# Shaping a minibinder against a bacterial NifU-like protein

The surface this binder covers on its target, a bacterial NifU-like protein, is mostly helical. The target's first helix runs along one side, and beside it lie a cysteine-bearing loop, the start of another helix, and a later stretch that presents a phenylalanine and an arginine. The binder has 63 residues and meets this surface with two helices and a loop.

Target sequence: MQDLTDLYQSVILDHNRRPRNRGKLPTANRVAHGENPSCGDQCTVYLRLDGDRIGDISFDGSGCAISQASASLMTLNLKGKTAPEAEAIYADVHHLVTTGKVDENNLSDLAALAGVHQFPARIKCATLGWHAALNALKGDPITATTETHKD

Starting binder sequence: GFTMKELKDAIEIASYTYAMRNGPPPEFEAEEVEDGIILRFKDKRVYELFRAELEYQLRLMRQ

Every structure and outcome here is a computer prediction, and none is a laboratory measurement. A script chooses the replacements, and each design is made from, and compared with, the best design so far.

Design 1. Y16F and Q57R change both binder helices. Tyr16 lies against the target's Ile66, Gly115, Val116 and Phe119 and hydrogen bonds to the backbone of Ala112 and Gly115, while binder Gln57 hydrogen bonds to target Gln9. For this variant, the interface is predicted to bind worse, and no reliable bound arrangement emerges. Losing the tyrosine hydroxyl is a plausible cause, but the arginine could also be responsible.

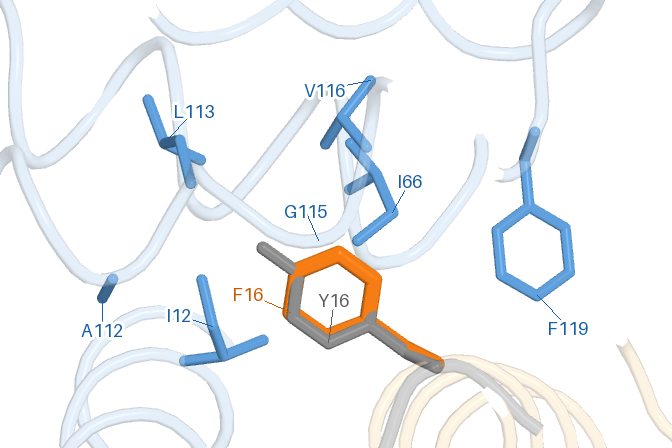
Y16F near target Ile66, Gly115 and Phe119, with the old side chain in gray, the new one in orange and target residues in blue. These views use one predicted model apiece and draw its polar contacts as dashes; a bond that most other predictions lack is treated as absent in the text.

Design 2. T17W and L60H replace a threonine that touches target Gln9 and a leucine that touches target Leu13 and hydrogen bonds through its backbone to Arg17. The computed verdict is reduced binding. The binder's placement becomes uncertain. Tryptophan may crowd the target's first helix, or histidine may be a poor partner for its leucine.

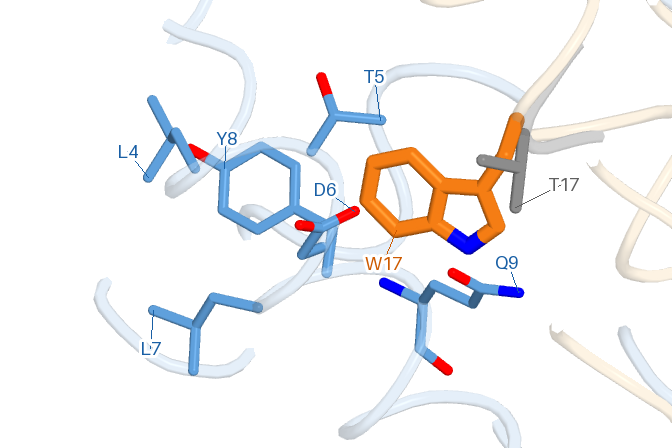
T17W, laid onto the earlier design's pose, beside target Thr5, Tyr8 and Gln9.

Design 3. P25H replaces a proline in the binder's loop that rests on target Phe119. Due to this replacement, the modelled interaction is undermined. No dependable contacts can be read for the histidine. Proline restricts the backbone and offers a compact nonpolar ring to an aromatic neighbour, and either property could be what the loop now lacks.

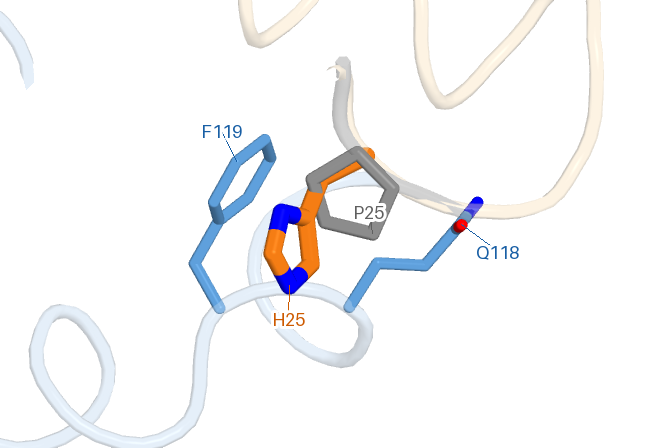
P25H beside target Gln118 and Phe119.

Design 4. E12R comes with M61L. Binder Glu12 touches the target's Cys64 and Ala65, hydrogen bonds to the backbone of Ala65 and Ile66, and forms a salt bridge with Arg122. Binder Met61 touches target Leu13, and its backbone bonds to Arg17. In this binder, the pair reduces predicted binding, leaving no trustworthy pose. A positive charge facing Arg122 is the natural suspect, although its effect is not isolated.

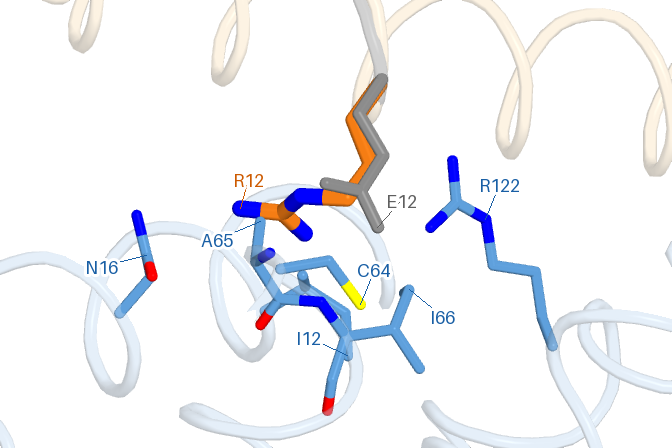
E12R, laid onto the earlier design's pose, near target Cys64, Ala65, Ile66 and Arg122.

Design 5. E12Y alone replaces the glutamate that links the target's Ala65 and Ile66 backbone with Arg122. Predicted binding comes out weaker than for the best design so far, and the complex is too uncertain to inspect. A carboxylate can accept hydrogen bonds from the amides at the start of a helix while pairing with an arginine, a double role that bulky, neutral tyrosine probably cannot fill.

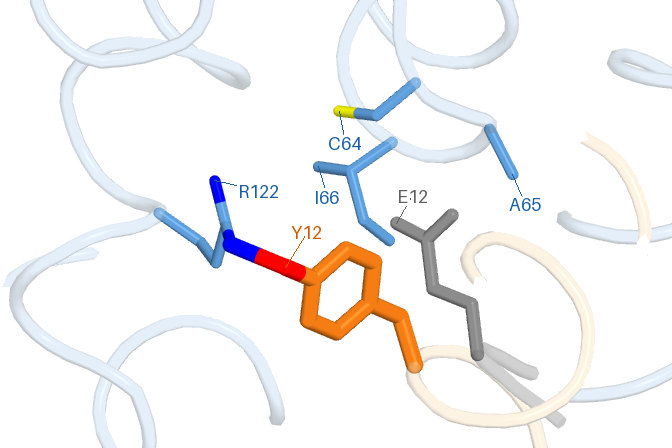
E12Y among target Cys64, Ala65, Ile66 and Arg122.

Design 6. P25Y puts an aromatic side chain in place of the proline lying on target Phe119. It is expected to lower affinity for the target. The binder has no clear placement, so there is no evidence of ring stacking. Taken with P25H, this suggests that proline's shape or stiffness matters more here than an aromatic surface.

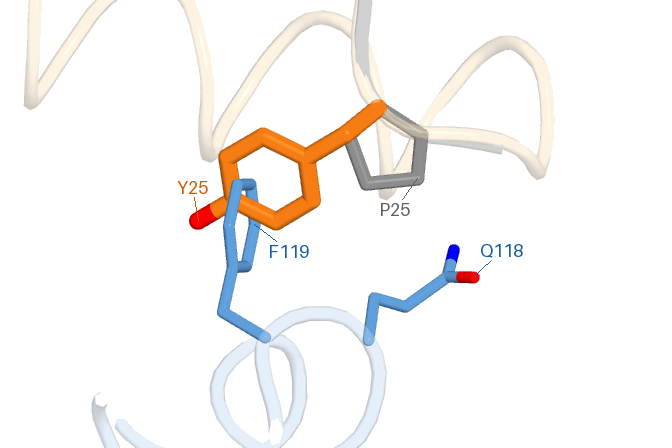
P25Y, laid onto the earlier design's pose, next to target Gln118 and Phe119.

Design 7. Y56N, still made on the starting sequence, replaces a tyrosine in the binder's second helix that leans on target Gln9. For this variant, the interface is predicted to bind far better, and Y56N is carried forward. The asparagine only grazes Gln9, while binder Arg21 gains a salt bridge with target Asp3. Removing the large ring may let the helices settle more comfortably, but the local contacts do not explain so large a gain.

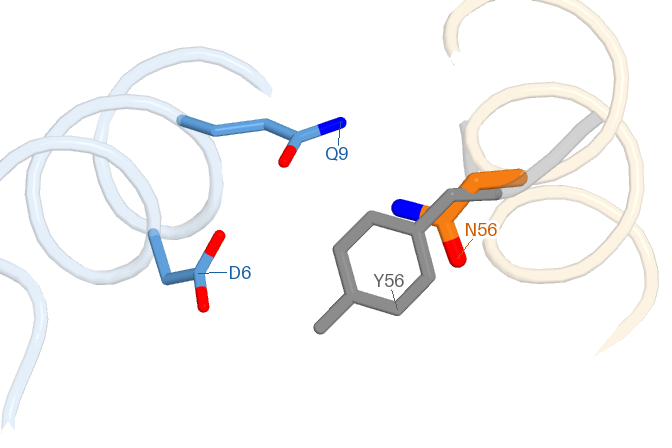
Y56N beside target Asp6 and Gln9.

Design 8. I11V changes a residue with no lasting target contact, and Q57M changes the glutamine that hydrogen bonds to target Gln9. The computed verdict is improved binding, and both replacements are kept. Val11 stays clear of the target, while Met57 lies against the target's Gln9 and Leu13. Binder Thr17 gains a hydrogen bond to Gln9, and binder Met20 loses touch with target Gly115. Covering Leu13 with a flexible nonpolar chain could explain the gain, though I11V may contribute.

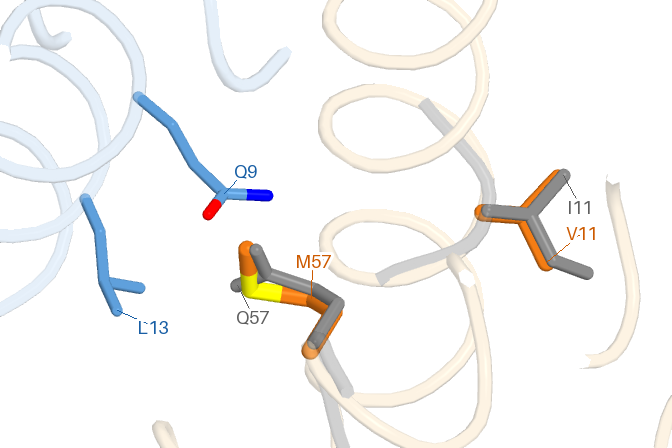
Q57M and I11V, shown with target Gln9 and Leu13.

Design 9. P24R replaces a loop proline that only brushes target Gln118, and E55K replaces a glutamate with no persistent target contact. Due to these replacements, the modelled interaction is reinforced, and both are carried forward. Neither new residue engages the target more than the old one. Binder Met20 regains target Gly115, and binder Asp9 loses a hydrogen bond to target Asn16. These contacts offer no clear explanation, though altered charge or loop flexibility might play a part.

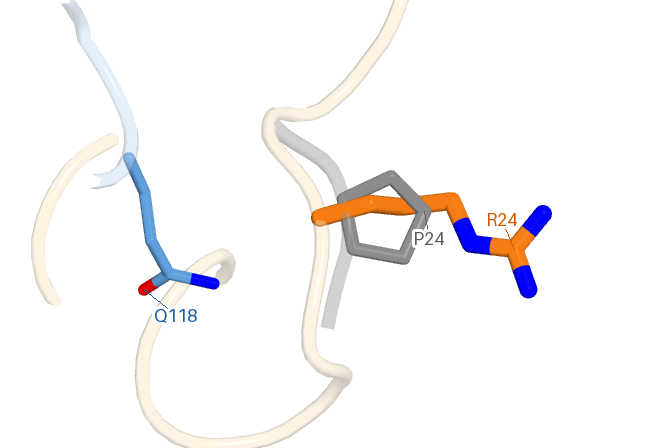
P24R near target Gln118.

Design 10. M20Y and R21Q change neighbours in the binder's first helix. Met20 touches target Thr5, Tyr8 and Gly115, while Arg21 touches target Thr5, hydrogen bonds to Gln2 and forms a salt bridge with Asp6. In this binder, the pair reduces predicted binding. The tyrosine keeps methionine's partners and adds target Ala114, but the glutamine retains only Thr5. Binder Tyr16 also loses its bonds to target Ala112 and Leu113. The lost polar interactions may outweigh the added packing.

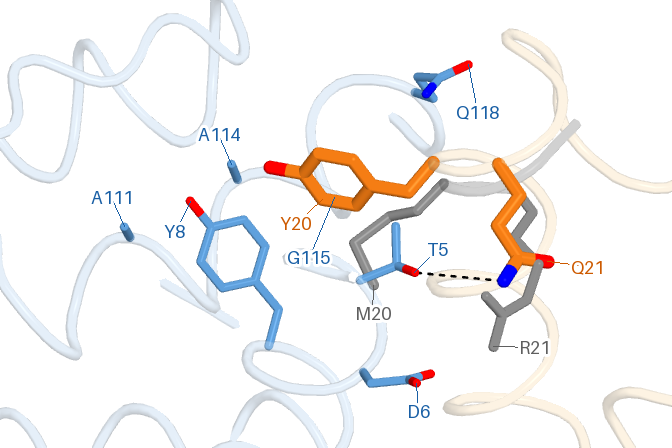
M20Y and R21Q near target Thr5, Asp6, Tyr8, Ala114 and Gly115.

Design 11. A19S accompanies R21Q, which again replaces the partner of target Asp6. Binder Ala19 sits against target Gln118 and Phe119, with a hydrogen bond from its backbone to Gln118. Predicted binding comes out far weaker than for the best design so far. Serine still bonds to Gln118 and touches Phe119, but the salt bridge is gone, binder Ser15 leaves Phe119, and binder Gly23 loses its bond to Gln118. The larger drop than in design 10 hints that serine fits this snug spot poorly.

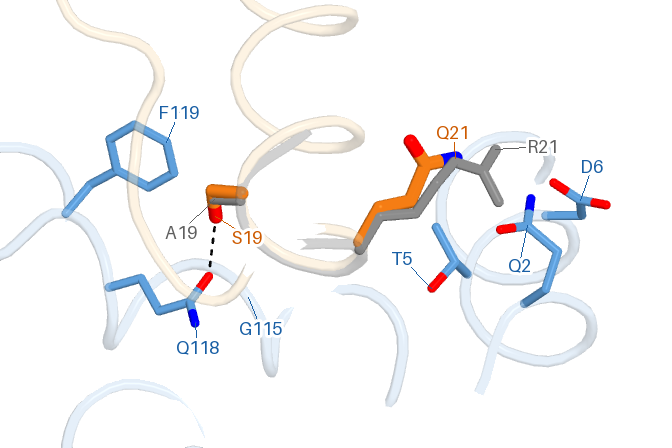
A19S and R21Q with target Gln2, Thr5, Asp6, Gln118 and Phe119.

Design 12. L60F and M61Y replace two residues near the binder's end, both of which now hold target Arg17 only through backbone hydrogen bonds. The pair is expected to lower affinity greatly. Both rings reach target Leu13, and the tyrosine also touches Arg17, but position 61 loses its backbone bond. The bulky rings may disturb how the helix end meets Arg17, even as they add contact.

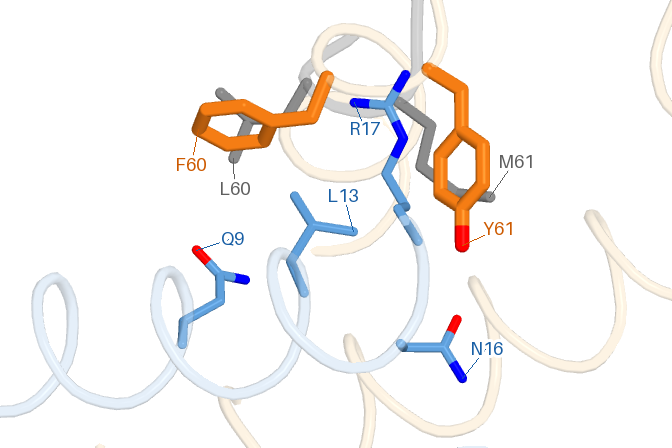
M61Y and L60F near target Leu13, Asn16 and Arg17.

Design 13. I13T and M61L replace an isoleucine nestled among target Ile12, Leu13 and Ala65 and the methionine whose backbone bonds to target Arg17. For this variant, the interface is predicted to bind far worse. The threonine keeps only Ile12, and the leucine touches Leu13 and Arg17 without the backbone bond. A smaller, polar residue probably covers the hydrophobic patch poorly, but either replacement could account for the loss.

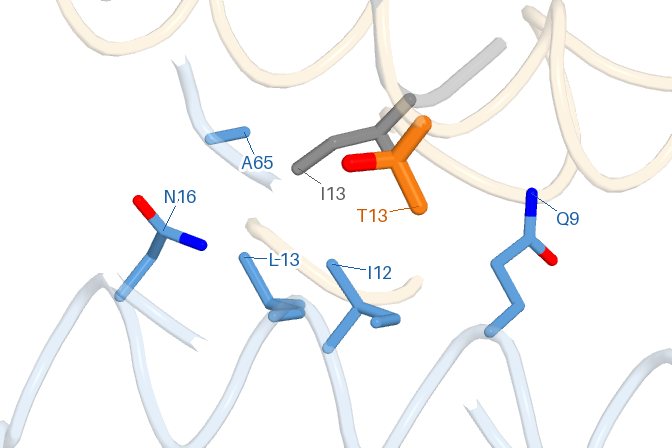
I13T among target Ile12, Leu13 and Ala65.

Design 14. L60F now appears alone, at a leucine whose backbone bonds to target Arg17. The computed verdict is reduced binding. Phenylalanine keeps that bond and adds no steady contact, so the contacts leave the decline unexplained. The drop is smaller than in design 12, which suggests that M61Y adds a cost of its own there.

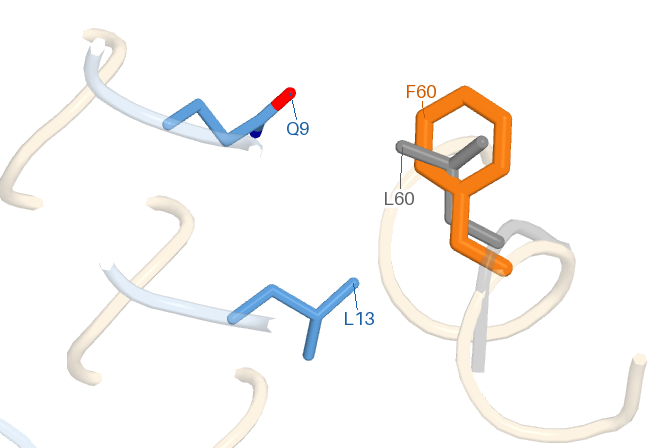
L60F shown with target Gln9 and Leu13.

Design 15. Y16G and R21K alter the binder's first helix. Tyr16 sits among target Ile66, Gly115, Val116 and Phe119 and now bonds to the backbone of Ala112, Leu113, Gly115 and Val116. Binder Arg21 engages target Gln2, Thr5 and Asp6. Due to these replacements, the modelled interaction is severely undermined. Both new residues scarcely reach the target, and binder Ala19 loses its bond to target Gln118 and its contact with Phe119. Glycine probably leaves a cavity, while lysine, despite its charge, does not reproduce arginine's salt bridge.

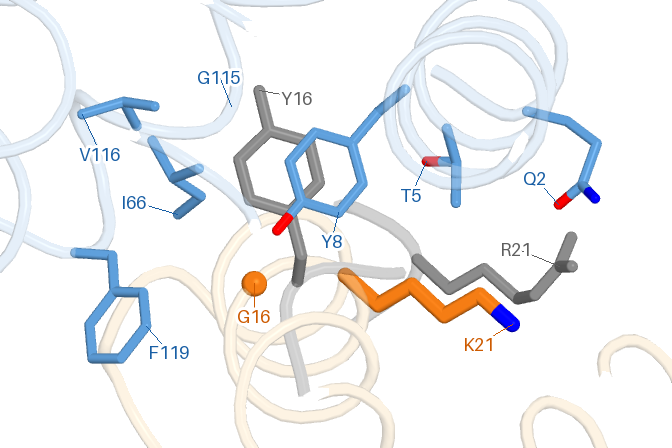
Y16G and R21K near target Gln2, Thr5, Ile66, Val116 and Phe119.

Design 16. Y16R and P25L replace the tyrosine bonded to the target's backbone and the loop proline, both of which touch target Phe119. In this binder, the pair sharply reduces predicted binding, and no convincing complex remains. Arginine would bring a charge into a largely nonpolar pocket, and leucine would loosen the loop, so both may contribute.

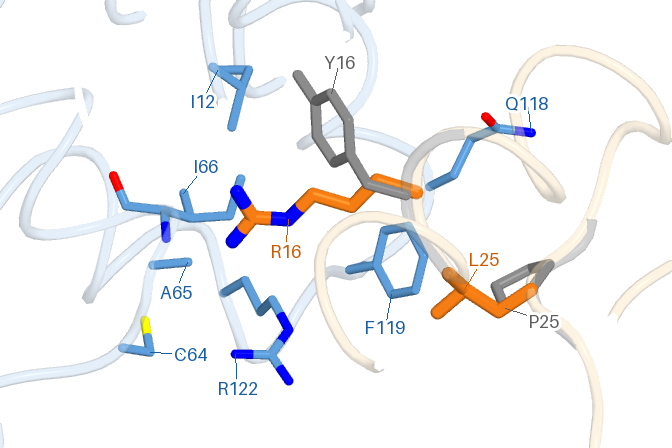
Y16R and P25L, laid onto the earlier design's pose, near target Ile66, Phe119 and Arg122.

Design 17. Y16P alone replaces the tyrosine lodged between target Ile66 and Phe119. Predicted binding comes out far weaker than for the best design so far, and the binder cannot be placed reliably. Proline lacks both the aromatic ring and the hydroxyl, and it tends to break helices, so the damage may extend to the binder's own fold.

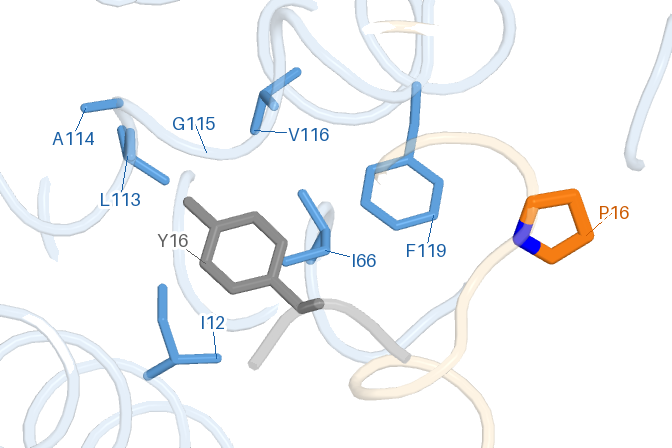
Y16P, laid onto the earlier design's pose, near target Ile66, Gly115, Val116 and Phe119.

Design 18. G23L replaces a loop glycine whose backbone bonds to target Gln118, and M57Y replaces the methionine on target Gln9 and Leu13. The pair is expected to lower affinity. Tyrosine keeps the same partners, while leucine loses the bond. The loop seems to shift, with binder Arg24 bonding to Gln118 and binder Pro26 meeting target Phe119, and binder Tyr16 loses its bond to target Ala112. Glycine may permit a turn that leucine resists, though M57Y cannot be excluded.

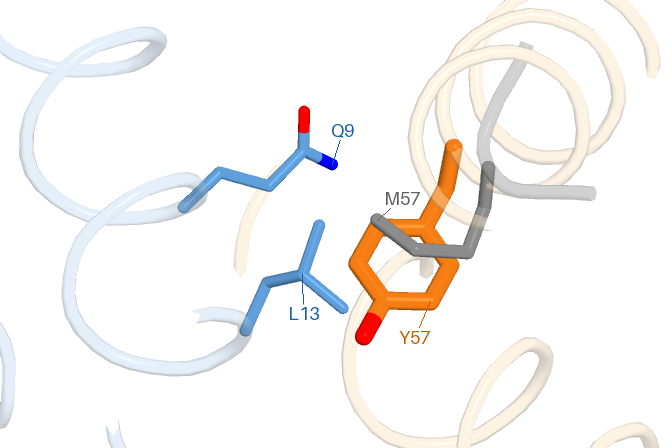
M57Y beside target Gln9 and Leu13.

Design 19. A19R and P25I replace two compact residues on target Phe119, of which the alanine also meets Gln118. For this variant, the interface is predicted to bind far worse. Arginine still reaches both target residues, but isoleucine makes no lasting contact. Binder Ser15 slips off Phe119, and binder Gly23 loses its bond to Gln118. The same two losses appear in design 11, suggesting that alanine helps the helix and loop fit closely here.

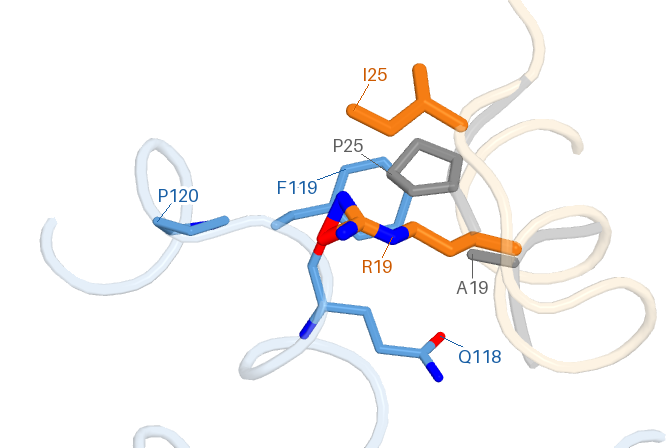
A19R and P25I near target Gln118, Phe119 and Pro120.

The best design overall is design 9, which carries I11V, P24R, E55K, Y56N and Q57M. Its interface is modelled with confidence, and it is predicted to bind far better than the starting binder.

Final binder sequence: GFTMKELKDAVEIASYTYAMRNGRPPEFEAEEVEDGIILRFKDKRVYELFRAELKNMLRLMRQ

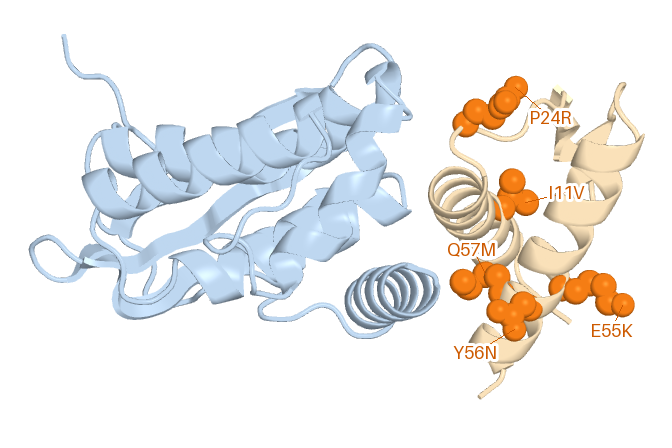
The whole final complex, with the target in pale blue, the binder in pale orange and the side chains that differ from the start as orange spheres.

The predictions favor a binder whose first helix carries most of the interface. That means glutamate at position 12 for the target's Arg122 and the backbone of Ala65 and Ile66, and tyrosine at 16 to pack between the target's Ile66 and Phe119 while bonding to nearby backbone. On the less direct evidence of paired replacements, they also favor hydrophobic isoleucine at 13, small alanine at 19, methionine at 20, and arginine at 21 to reach target Asp6.

In the binder's loop, the predictions favor proline at 25 against target Phe119, and probably glycine at 23. On the second helix, they favor asparagine over tyrosine at 56, the only gain traced to a single replacement, and probably methionine at 57 to cover target Leu13. Binder Leu60 and Met61 keep the helix end bonded through its backbone to target Arg17. The changes to avoid, by these predictions, are removing the carboxylate at 12 or the tyrosine at 16, and placing aromatic rings at 25, 60 or, with less certainty, 61.